# A nanobody against an EthD domain-containing protein

The surface this nanobody covers consists of a helical stretch and a neighbouring loop on an EthD domain-containing protein from Mycobacteriales. It mixes charged, polar and hydrophobic side chains. All structures here are modelled, and every effect on binding comes from a computed interface score rather than an experiment.

Target sequence: MSAAVLFAWSSPTSQETDAEFNQWYDTVHAPQVKEAIGTEVRLNRYLLSEPNADNAATVPRYLAVYEFSDTDVATAHAALMGAFKGRKFDMSPTIDSKAGSMQWYTPVQ

Starting nanobody: QVQLVESGGGLVQAEGSLRLSCLVSGDIGSVNVLGWYRQAPGKQREFVARIFGSNPPRYADSVRGRFTISKDNSKKTLYLQMGSLQPEDTAVYYCRLRSYDVYWGQGTQVTVSS

Structure prediction before any mutation:
């Protein structure tokens, strides 16, 4: 049974901040996102892998896929925005604040 | 392996001051969030203050301007300096760590008399 998903793209500010960025993401940020969305969120994280070296990014780019089925996209989005407004996130200086994006998906079937 | 031990609670008069300490032991990593929460009788545990890295500390609206969170890395101790205490600040105060898991201390009672 397919769940709804949040695709959250993020990058460190540089290659040198990559290790601290990932530690922060996994230990601080992702848990706070899960808390904001709800009780049952499955997370998998991916590093962008560009097969064509001419297109390779000079700074790593990561995709976090948050899956959830106990709430809908509208509710999860509102909860996430409320947590941002309520200052529920501890943001690392290692995240590139201009490189991120989020997309929300519902199951096709 | 990770332990948090609070101390410094007690009875204090309204408008008084008190400093809580939380001794942190074990390997907590370099990326972590340390904070204080409190729970008054019959109420849910609520956020008080937290520190992450060099970011400005965060405070609940009800304590901003009266409480100051700080830490001393050499002593592995988190502090909460509480000033201008009021009876509604009466609660059990808990130290909390977020790192590779969430850890809580046992709590220390603060009672503010009028």

Numbering runs sequentially along each chain, not by an antibody scheme. Residues belong to the nanobody unless identified as the target's, and CDR1 to CDR3 are its binding loops. Each variant is made from, and compared with, the best design so far.

## Variant 1

What does Ser30→Glu/Arg50→Gln do to the starting design?

Predicted affinity falls sharply, and no reliable pose emerges. Ser30 in CDR1 only grazes target Gln23, but Arg50 in CDR2 forms a salt bridge with target Asp90 and a hydrogen bond to the target's Arg87 backbone. Neutral glutamine cannot supply that salt bridge, a likely cause, though Glu30 may contribute.

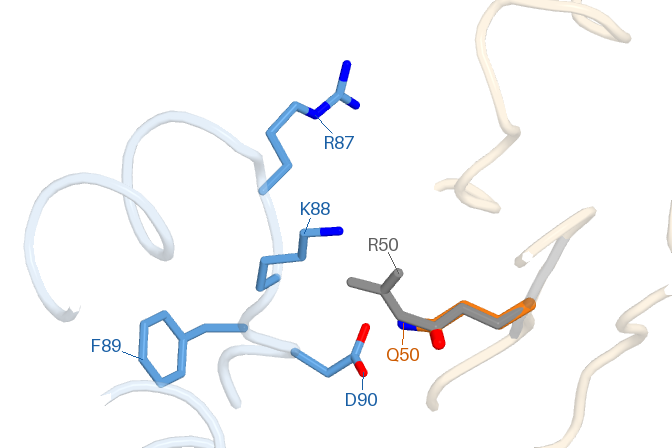
Arg50→Gln is laid onto the earlier pose near target Arg87 and Asp90, with the old side chain gray, the new one orange and target residues blue. In every panel, a dashed line is a polar contact in that particular model; the text counts only contacts that most of the models share.

## Variant 2

How does Phe52→Ala/Asn55→Leu fare?

It underperforms badly in silico and cannot be placed with confidence. In CDR2, Phe52 rests against target Trp24, Asp90, Met91 and Ser92, while Asn55 hydrogen-bonds to the target's Met91 backbone. Alanine removes most of that bulk and leucine's side chain cannot hydrogen-bond, so either could be responsible.

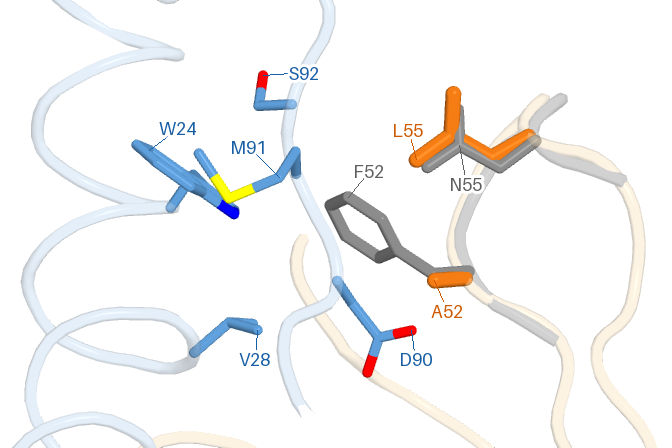
Phe52→Ala/Asn55→Leu is laid onto the earlier pose near target Trp24, Asp90, Met91 and Ser92.

## Variant 3

What follows from Leu34→Met/Phe52→Met?

Predicted affinity rises, and both replacements are carried forward. Position 34 in CDR1 has no lasting target contact either way. Met52 keeps target Trp24 and Asp90 and, in this model, exchanges target Met91 and Ser92 for Val28. A flexible hydrophobic chain may fit between helix and loop better than a rigid ring, although Met34 could help indirectly.

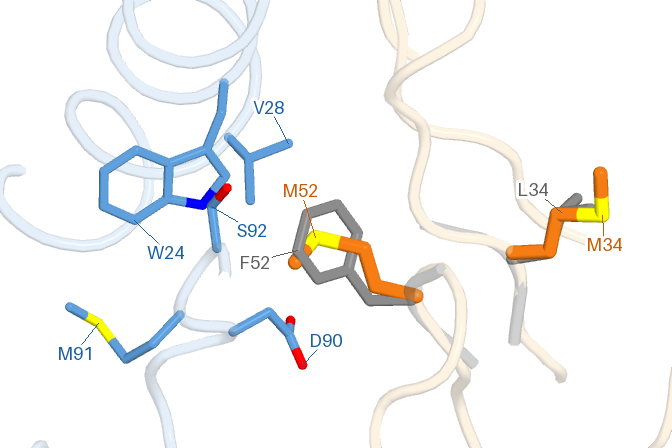
Leu34→Met/Phe52→Met is shown with target Trp24, Val28 and Asp90.

## Variant 4

Which way does Asn55→Val/Arg98→Tyr move the prediction?

Computed binding goes down. Val55 gives up the hydrogen bond to target Met91 and leans on target Pro93. In CDR3, Tyr98 replaces a salt bridge to target Glu35 with a hydrogen bond and packing against target Gln32 and Glu35. Met52 also loses target Val28.

Elsewhere, Val31, Arg58 and Arg96 gain polar links to target Thr27, Arg87 and Glu35, respectively, which apparently do not compensate.

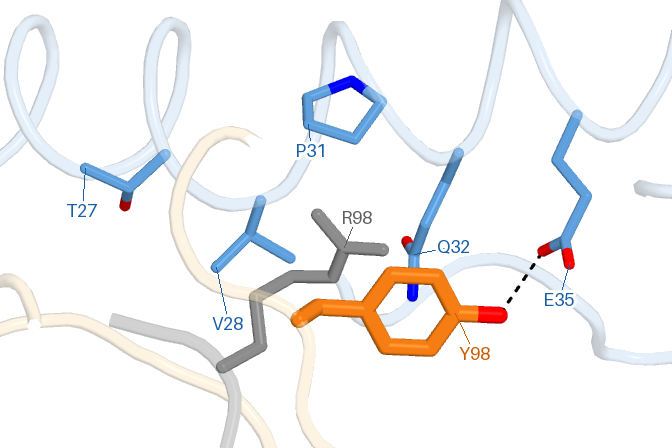
Arg98→Tyr is shown with target Pro31, Gln32 and Glu35.

## Variant 5

What is the effect of Gly29→Asn/Tyr100→Gly?

The variant outperforms in silico and becomes the best design so far. Asn29 in CDR1 merely brushes target Gln23 and Thr27. In CDR3, Tyr100 hardly reaches target Gln23, whereas Gly100 makes a backbone-to-backbone hydrogen bond with target Thr27, and Arg98 now lies against target Val28. Removing the ring plausibly lets CDR3 settle against the helix, though the pair is not separated.

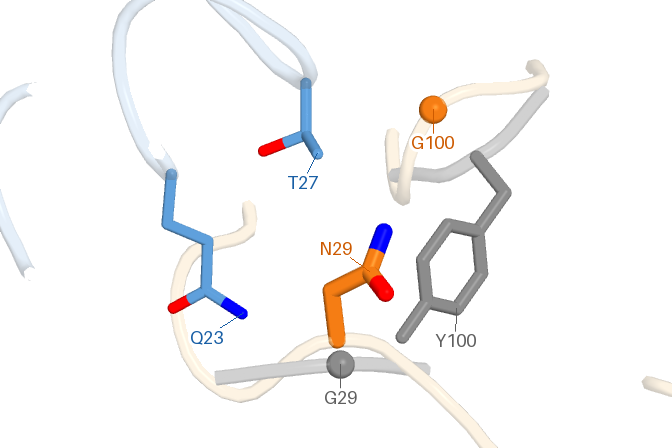
Gly29→Asn/Tyr100→Gly is shown near target Gln23 and Thr27, with the old binder laid onto the new pose.

## Variant 6

How does Ser30→Gly/Val31→Leu compare?

Predicted affinity is much lower. In the best design so far, Ser30 hydrogen-bonds to target Gln23, which glycine has no hydroxyl to do. Leu31 keeps the backbone bond to target Thr27 and the contact with target Trp24, but trades target Gln23 for Val28. Met52 loses target Ser92, and Arg98 shifts from target Val28 to Pro31. A weakened hold on target Gln23 may be the main cost.

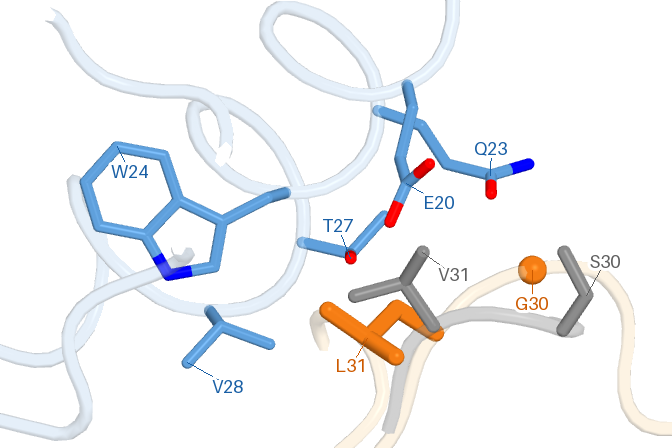
Ser30→Gly/Val31→Leu is shown with target Gln23, Trp24, Thr27 and Val28.

## Variant 7

What happens with Ser30→Asp/Val31→Ala?

Computed binding goes down steeply. Asp30 loses the hydrogen bond to target Gln23 and finds no steady partner. Ala31 still touches target Gln23, but loses target Trp24 and the backbone bond to target Thr27. Together they seem to loosen CDR1 from the helix.

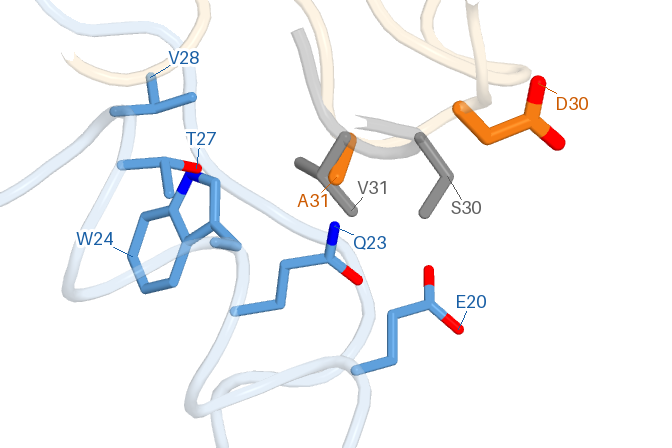
Ser30→Asp/Val31→Ala is shown with target Glu20, Gln23, Trp24 and Thr27.

## Variant 8

What does the score make of Arg50→Glu/Met52→Ile?

The variant is far inferior by the score, with no dependable pose. Glu50 would put a negative charge where arginine pairs with the negative target Asp90, so repulsion is a reasonable inference. Branched isoleucine may also fit poorly where Met52 meets target Trp24, Val28, Asp90 and Ser92.

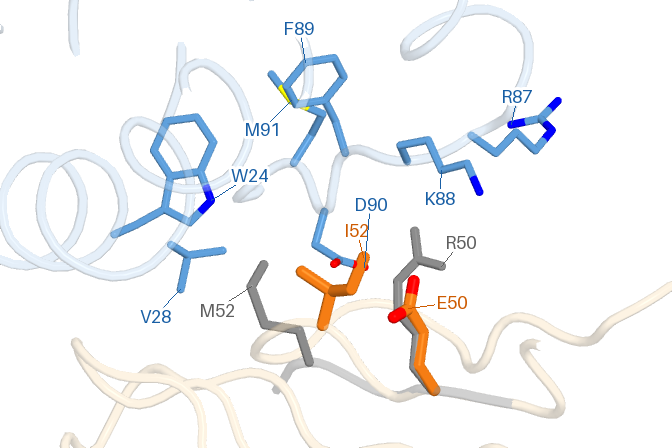
Arg50→Glu/Met52→Ile is laid onto the earlier pose near target Trp24, Val28, Arg87 and Asp90.

## Variant 9

How does Val33→Thr/Val102→Leu perform?

Predicted affinity drops heavily, and the pose becomes uncertain. Val33 in CDR1 sits against target Val28 and Asp90, while Val102 in CDR3 only skims target Glu35. Threonine keeps valine's shape but swaps a methyl for a hydroxyl, which may be unwelcome beside hydrophobic target Val28. An effect of Leu102 cannot be excluded.

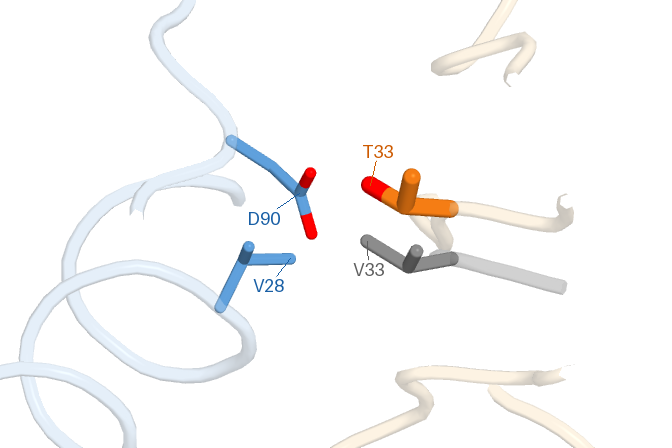
Val33→Thr is shown with target Val28 and Asp90.

## Variant 10

Where does Arg98→Gln/Val102→Phe leave the design?

Predicted affinity is lower. Gln98 retains the packing on target Val28 and adds hydrogen bonds to that residue's backbone and to target Gln32. Phe102 gains packing against target Pro31 and Glu35. However, the salt bridge from position 98 to target Glu35 disappears, as in variant 4, suggesting that the charge is worth more than these new contacts.

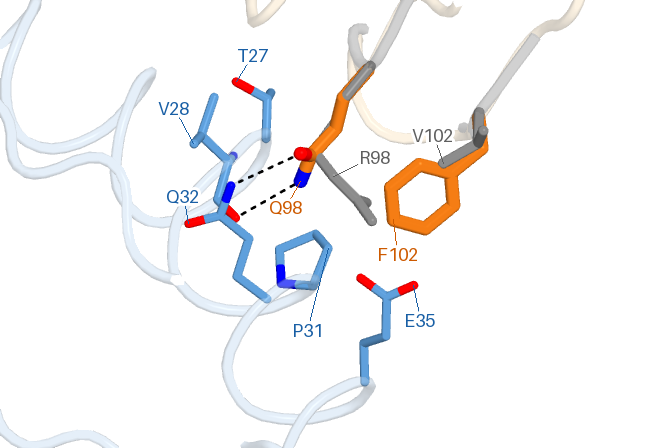
Arg98→Gln/Val102→Phe is shown with target Val28, Pro31, Gln32 and Glu35.

## Variant 11

What comes of Val31→Ala/Gly53→Ser?

It underperforms in silico. Here Ala31 preserves valine's contacts with target Gln23, Trp24 and Thr27, and position 53 in CDR2 stays clear of the target. Arg98 moves from target Val28 to Pro31. These contacts do not explain the result well, although alanine may fill the space less completely.

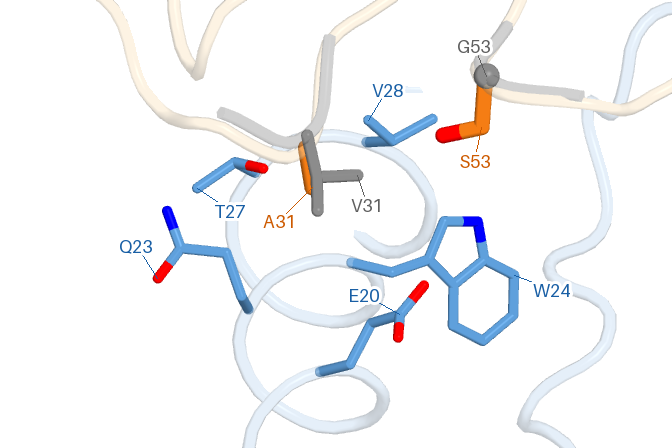
Val31→Ala/Gly53→Ser is shown with target Gln23, Trp24, Thr27 and Val28.

## Variant 12

What does Arg50→Ile/Arg58→Ser do?

Computed binding goes far down, and no convincing pose remains. Arg58 in CDR2 lies near the likewise positive target Arg87, so serine might relieve some repulsion. Isoleucine at 50, however, can form neither the salt bridge to target Asp90 nor the hydrogen bond to the target's Arg87 backbone. Glutamine, glutamate and isoleucine at 50 all accompany a lost pose, pointing to a need for arginine.

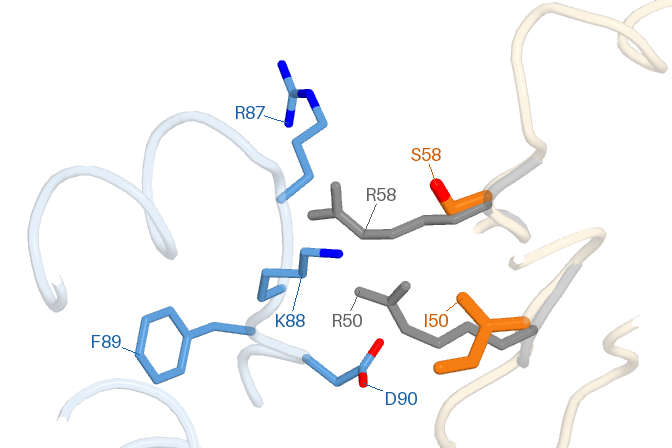
Arg50→Ile/Arg58→Ser is laid onto the earlier pose near target Arg87, Phe89 and Asp90.

## Variant 13

How does Ser30→Gly/Gly100→Tyr turn out?

Predicted affinity falls a long way. Gly30 again forfeits the hydrogen bond to target Gln23. The restored Tyr100 lies against target Gln23 and Thr27, but its backbone bond to the latter is gone, as is Arg98's contact with target Val28. This fits variant 5: close backbone approach seems more useful here than a ring, though Gly30 may share the blame.

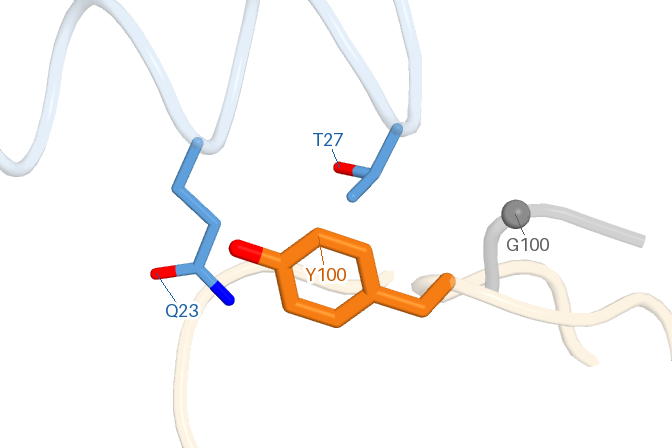
Gly100→Tyr is shown with target Gln23 and Thr27.

## Variant 14

What is predicted for Ser30→Tyr/Arg98→Tyr?

By the score, it is greatly inferior. Tyr30 only grazes target Glu20 and Gln23, without serine's hydrogen bond. Tyr98 packs against target Pro31 and Gln32 and hydrogen-bonds to their backbones, but gives up target Val28 and the salt bridge to target Glu35. Met52 loses target Ser92. Aromatic bulk appears a poor substitute for the original polar pairings.

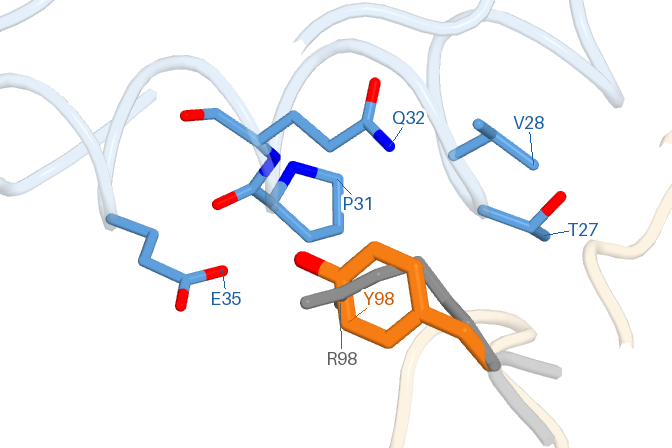
Arg98→Tyr is shown with target Val28, Pro31, Gln32 and Glu35.

## Variant 15

How does the design respond to Val33→His/Arg58→Glu?

Predicted affinity is far lower, and the nanobody has no well-defined placement. Histidine puts a larger, polar ring where Val33 meets target Val28 and Asp90, probably a poor fit. Glu58 could in principle attract target Arg87, but it also adds negative charge near the acidic target Asp90. Without a pose, neither effect can be confirmed.

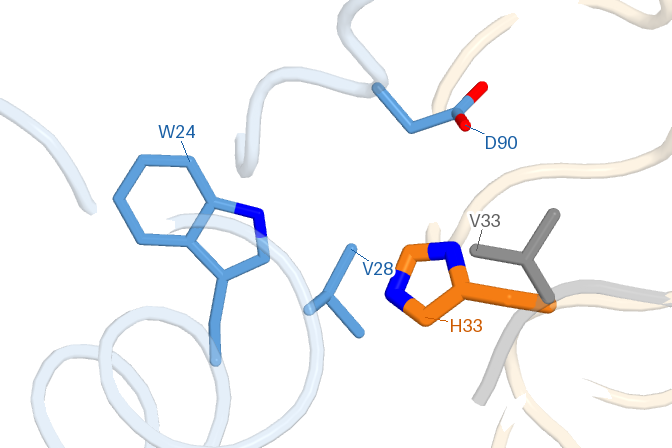
Val33→His is laid onto the earlier pose near target Trp24, Val28 and Asp90.

## Variant 16

What results from Arg58→Phe/Gly100→Tyr?

The variant underperforms severely in silico and yields no trustworthy pose. Phe58 removes the like-charge pairing with target Arg87, but also any side-chain hydrogen bonding. Tyr100 probably disrupts the backbone bond to target Thr27. Since other designs hold a pose with Tyr100, losing Arg58 may well contribute.

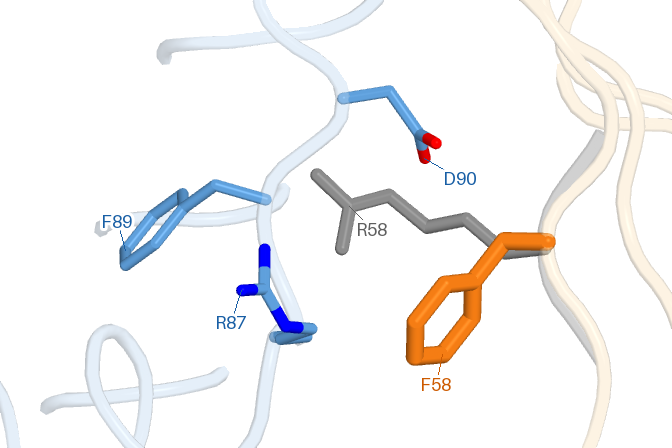
Arg58→Phe is laid onto the earlier pose near target Arg87, Phe89 and Asp90.

## Variant 17

What changes with Val31→Ala/Val33→Leu?

Computed binding goes down. Ala31 keeps target Gln23 and Trp24 but loses the backbone bond to target Thr27. Although Asn29 gains packing on target Gln23, Ser30 loses its hydrogen bond there, and Arg98 leaves target Val28. Leu33 retains target Val28 and Asp90. The pose survives, unlike in the threonine and histidine variants, which suggests that position 33 prefers hydrophobic side chains.

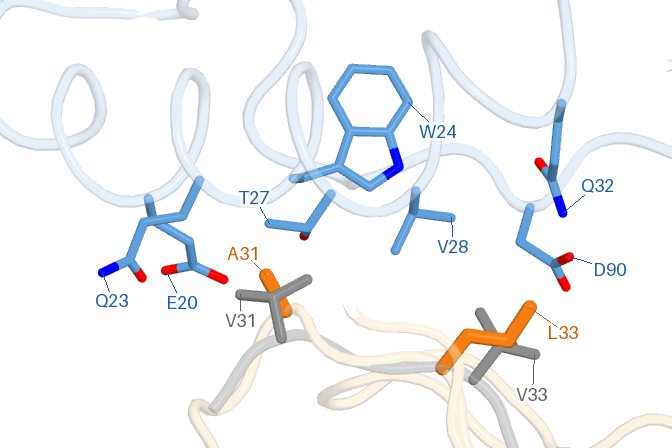
Val31→Ala/Val33→Leu is shown with target Gln23, Trp24, Thr27, Val28 and Asp90.

## Variant 18

What does Asn29→Gly/Ser99→Tyr bring?

Predicted affinity rises, and both replacements are kept. Position 29 returns to glycine, giving up only faint contacts with target Gln23 and Thr27. In CDR3, Ser99 has no steady partner, whereas Tyr99 packs against target Thr27. That added surface is the likeliest source of the gain, though it is not isolated. Arg98 shifts from target Val28 to Pro31, but this also happens in variants 6 and 11, so it says little.

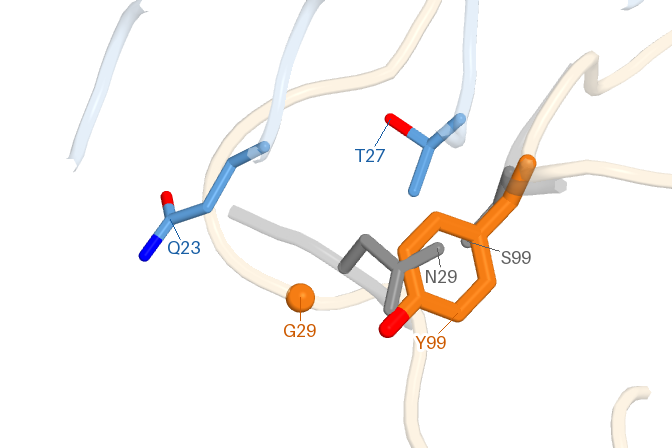
Asn29→Gly/Ser99→Tyr is shown with target Gln23 and Thr27.

## Variant 19

How does Asn55→Asp/Arg58→Asn measure up?

Predicted affinity is markedly lower. Asp55 lacks asparagine's hydrogen-bond donor, loses the bond to the target's Met91 backbone and only brushes target Met91 and Pro93. In the best design so far, Arg58 hydrogen-bonds to the backbones of target Arg87 and Phe89. The shorter Asn58 scarcely reaches target Arg87 and Asp90. Arginine's reach may therefore outweigh its charge repulsion.

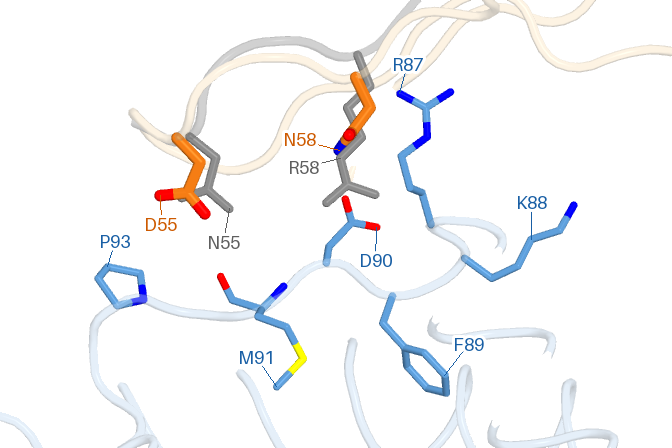
Asn55→Asp/Arg58→Asn is shown with target Arg87, Phe89, Asp90, Met91 and Pro93.

## The final design

Variant 18 is the best overall, with a confidently modelled interface and a predicted affinity far higher than the start's. Its net changes are Leu34→Met/Phe52→Met/Ser99→Tyr/Tyr100→Gly.

Final sequence: QVQLVESGGGLVQAEGSLRLSCLVSGDIGSVNVMGWYRQAPGKQREFVARIMGSNPPRYADSVRGRFTISKDNSKKTLYLQMGSLQPEDTAVYYCRLRYGDVYWGQGTQVTVSS

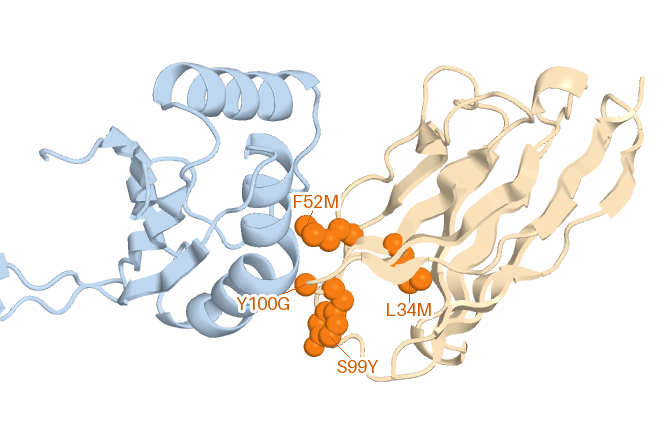
The final complex shows the target in pale blue, the binder in pale orange and side chains that differ from the start as orange spheres.

## What this target wants

Because replacements come in pairs, preferences at single positions remain inferences.

Along the target's loop, the predictions favor hydrogen-bond donors and positive charge: Arg50 for target Asp90, Asn55 for the target's Met91 backbone, and Arg58 for the backbones of target Arg87 and Phe89. Between loop and helix, they favor hydrophobic side chains of moderate size, with Val31, Val33 and Met52 covering target Trp24 and Val28.

Along the helix, they favor small, polar Ser30 for target Gln23, and Arg98, joined by Arg96, for target Glu35. Target Thr27 appears best served by a ring at 99 and glycine at 100, whose backbone can come close.

The predictions argue against removing the arginines at 50, 58 or 98, replacing Ser30 or Asn55, resizing Val31, making position 33 polar, shrinking 52 to alanine or putting bulk back at 100. Extra packing does not appear to repay a lost salt bridge or a well-placed hydrogen bond.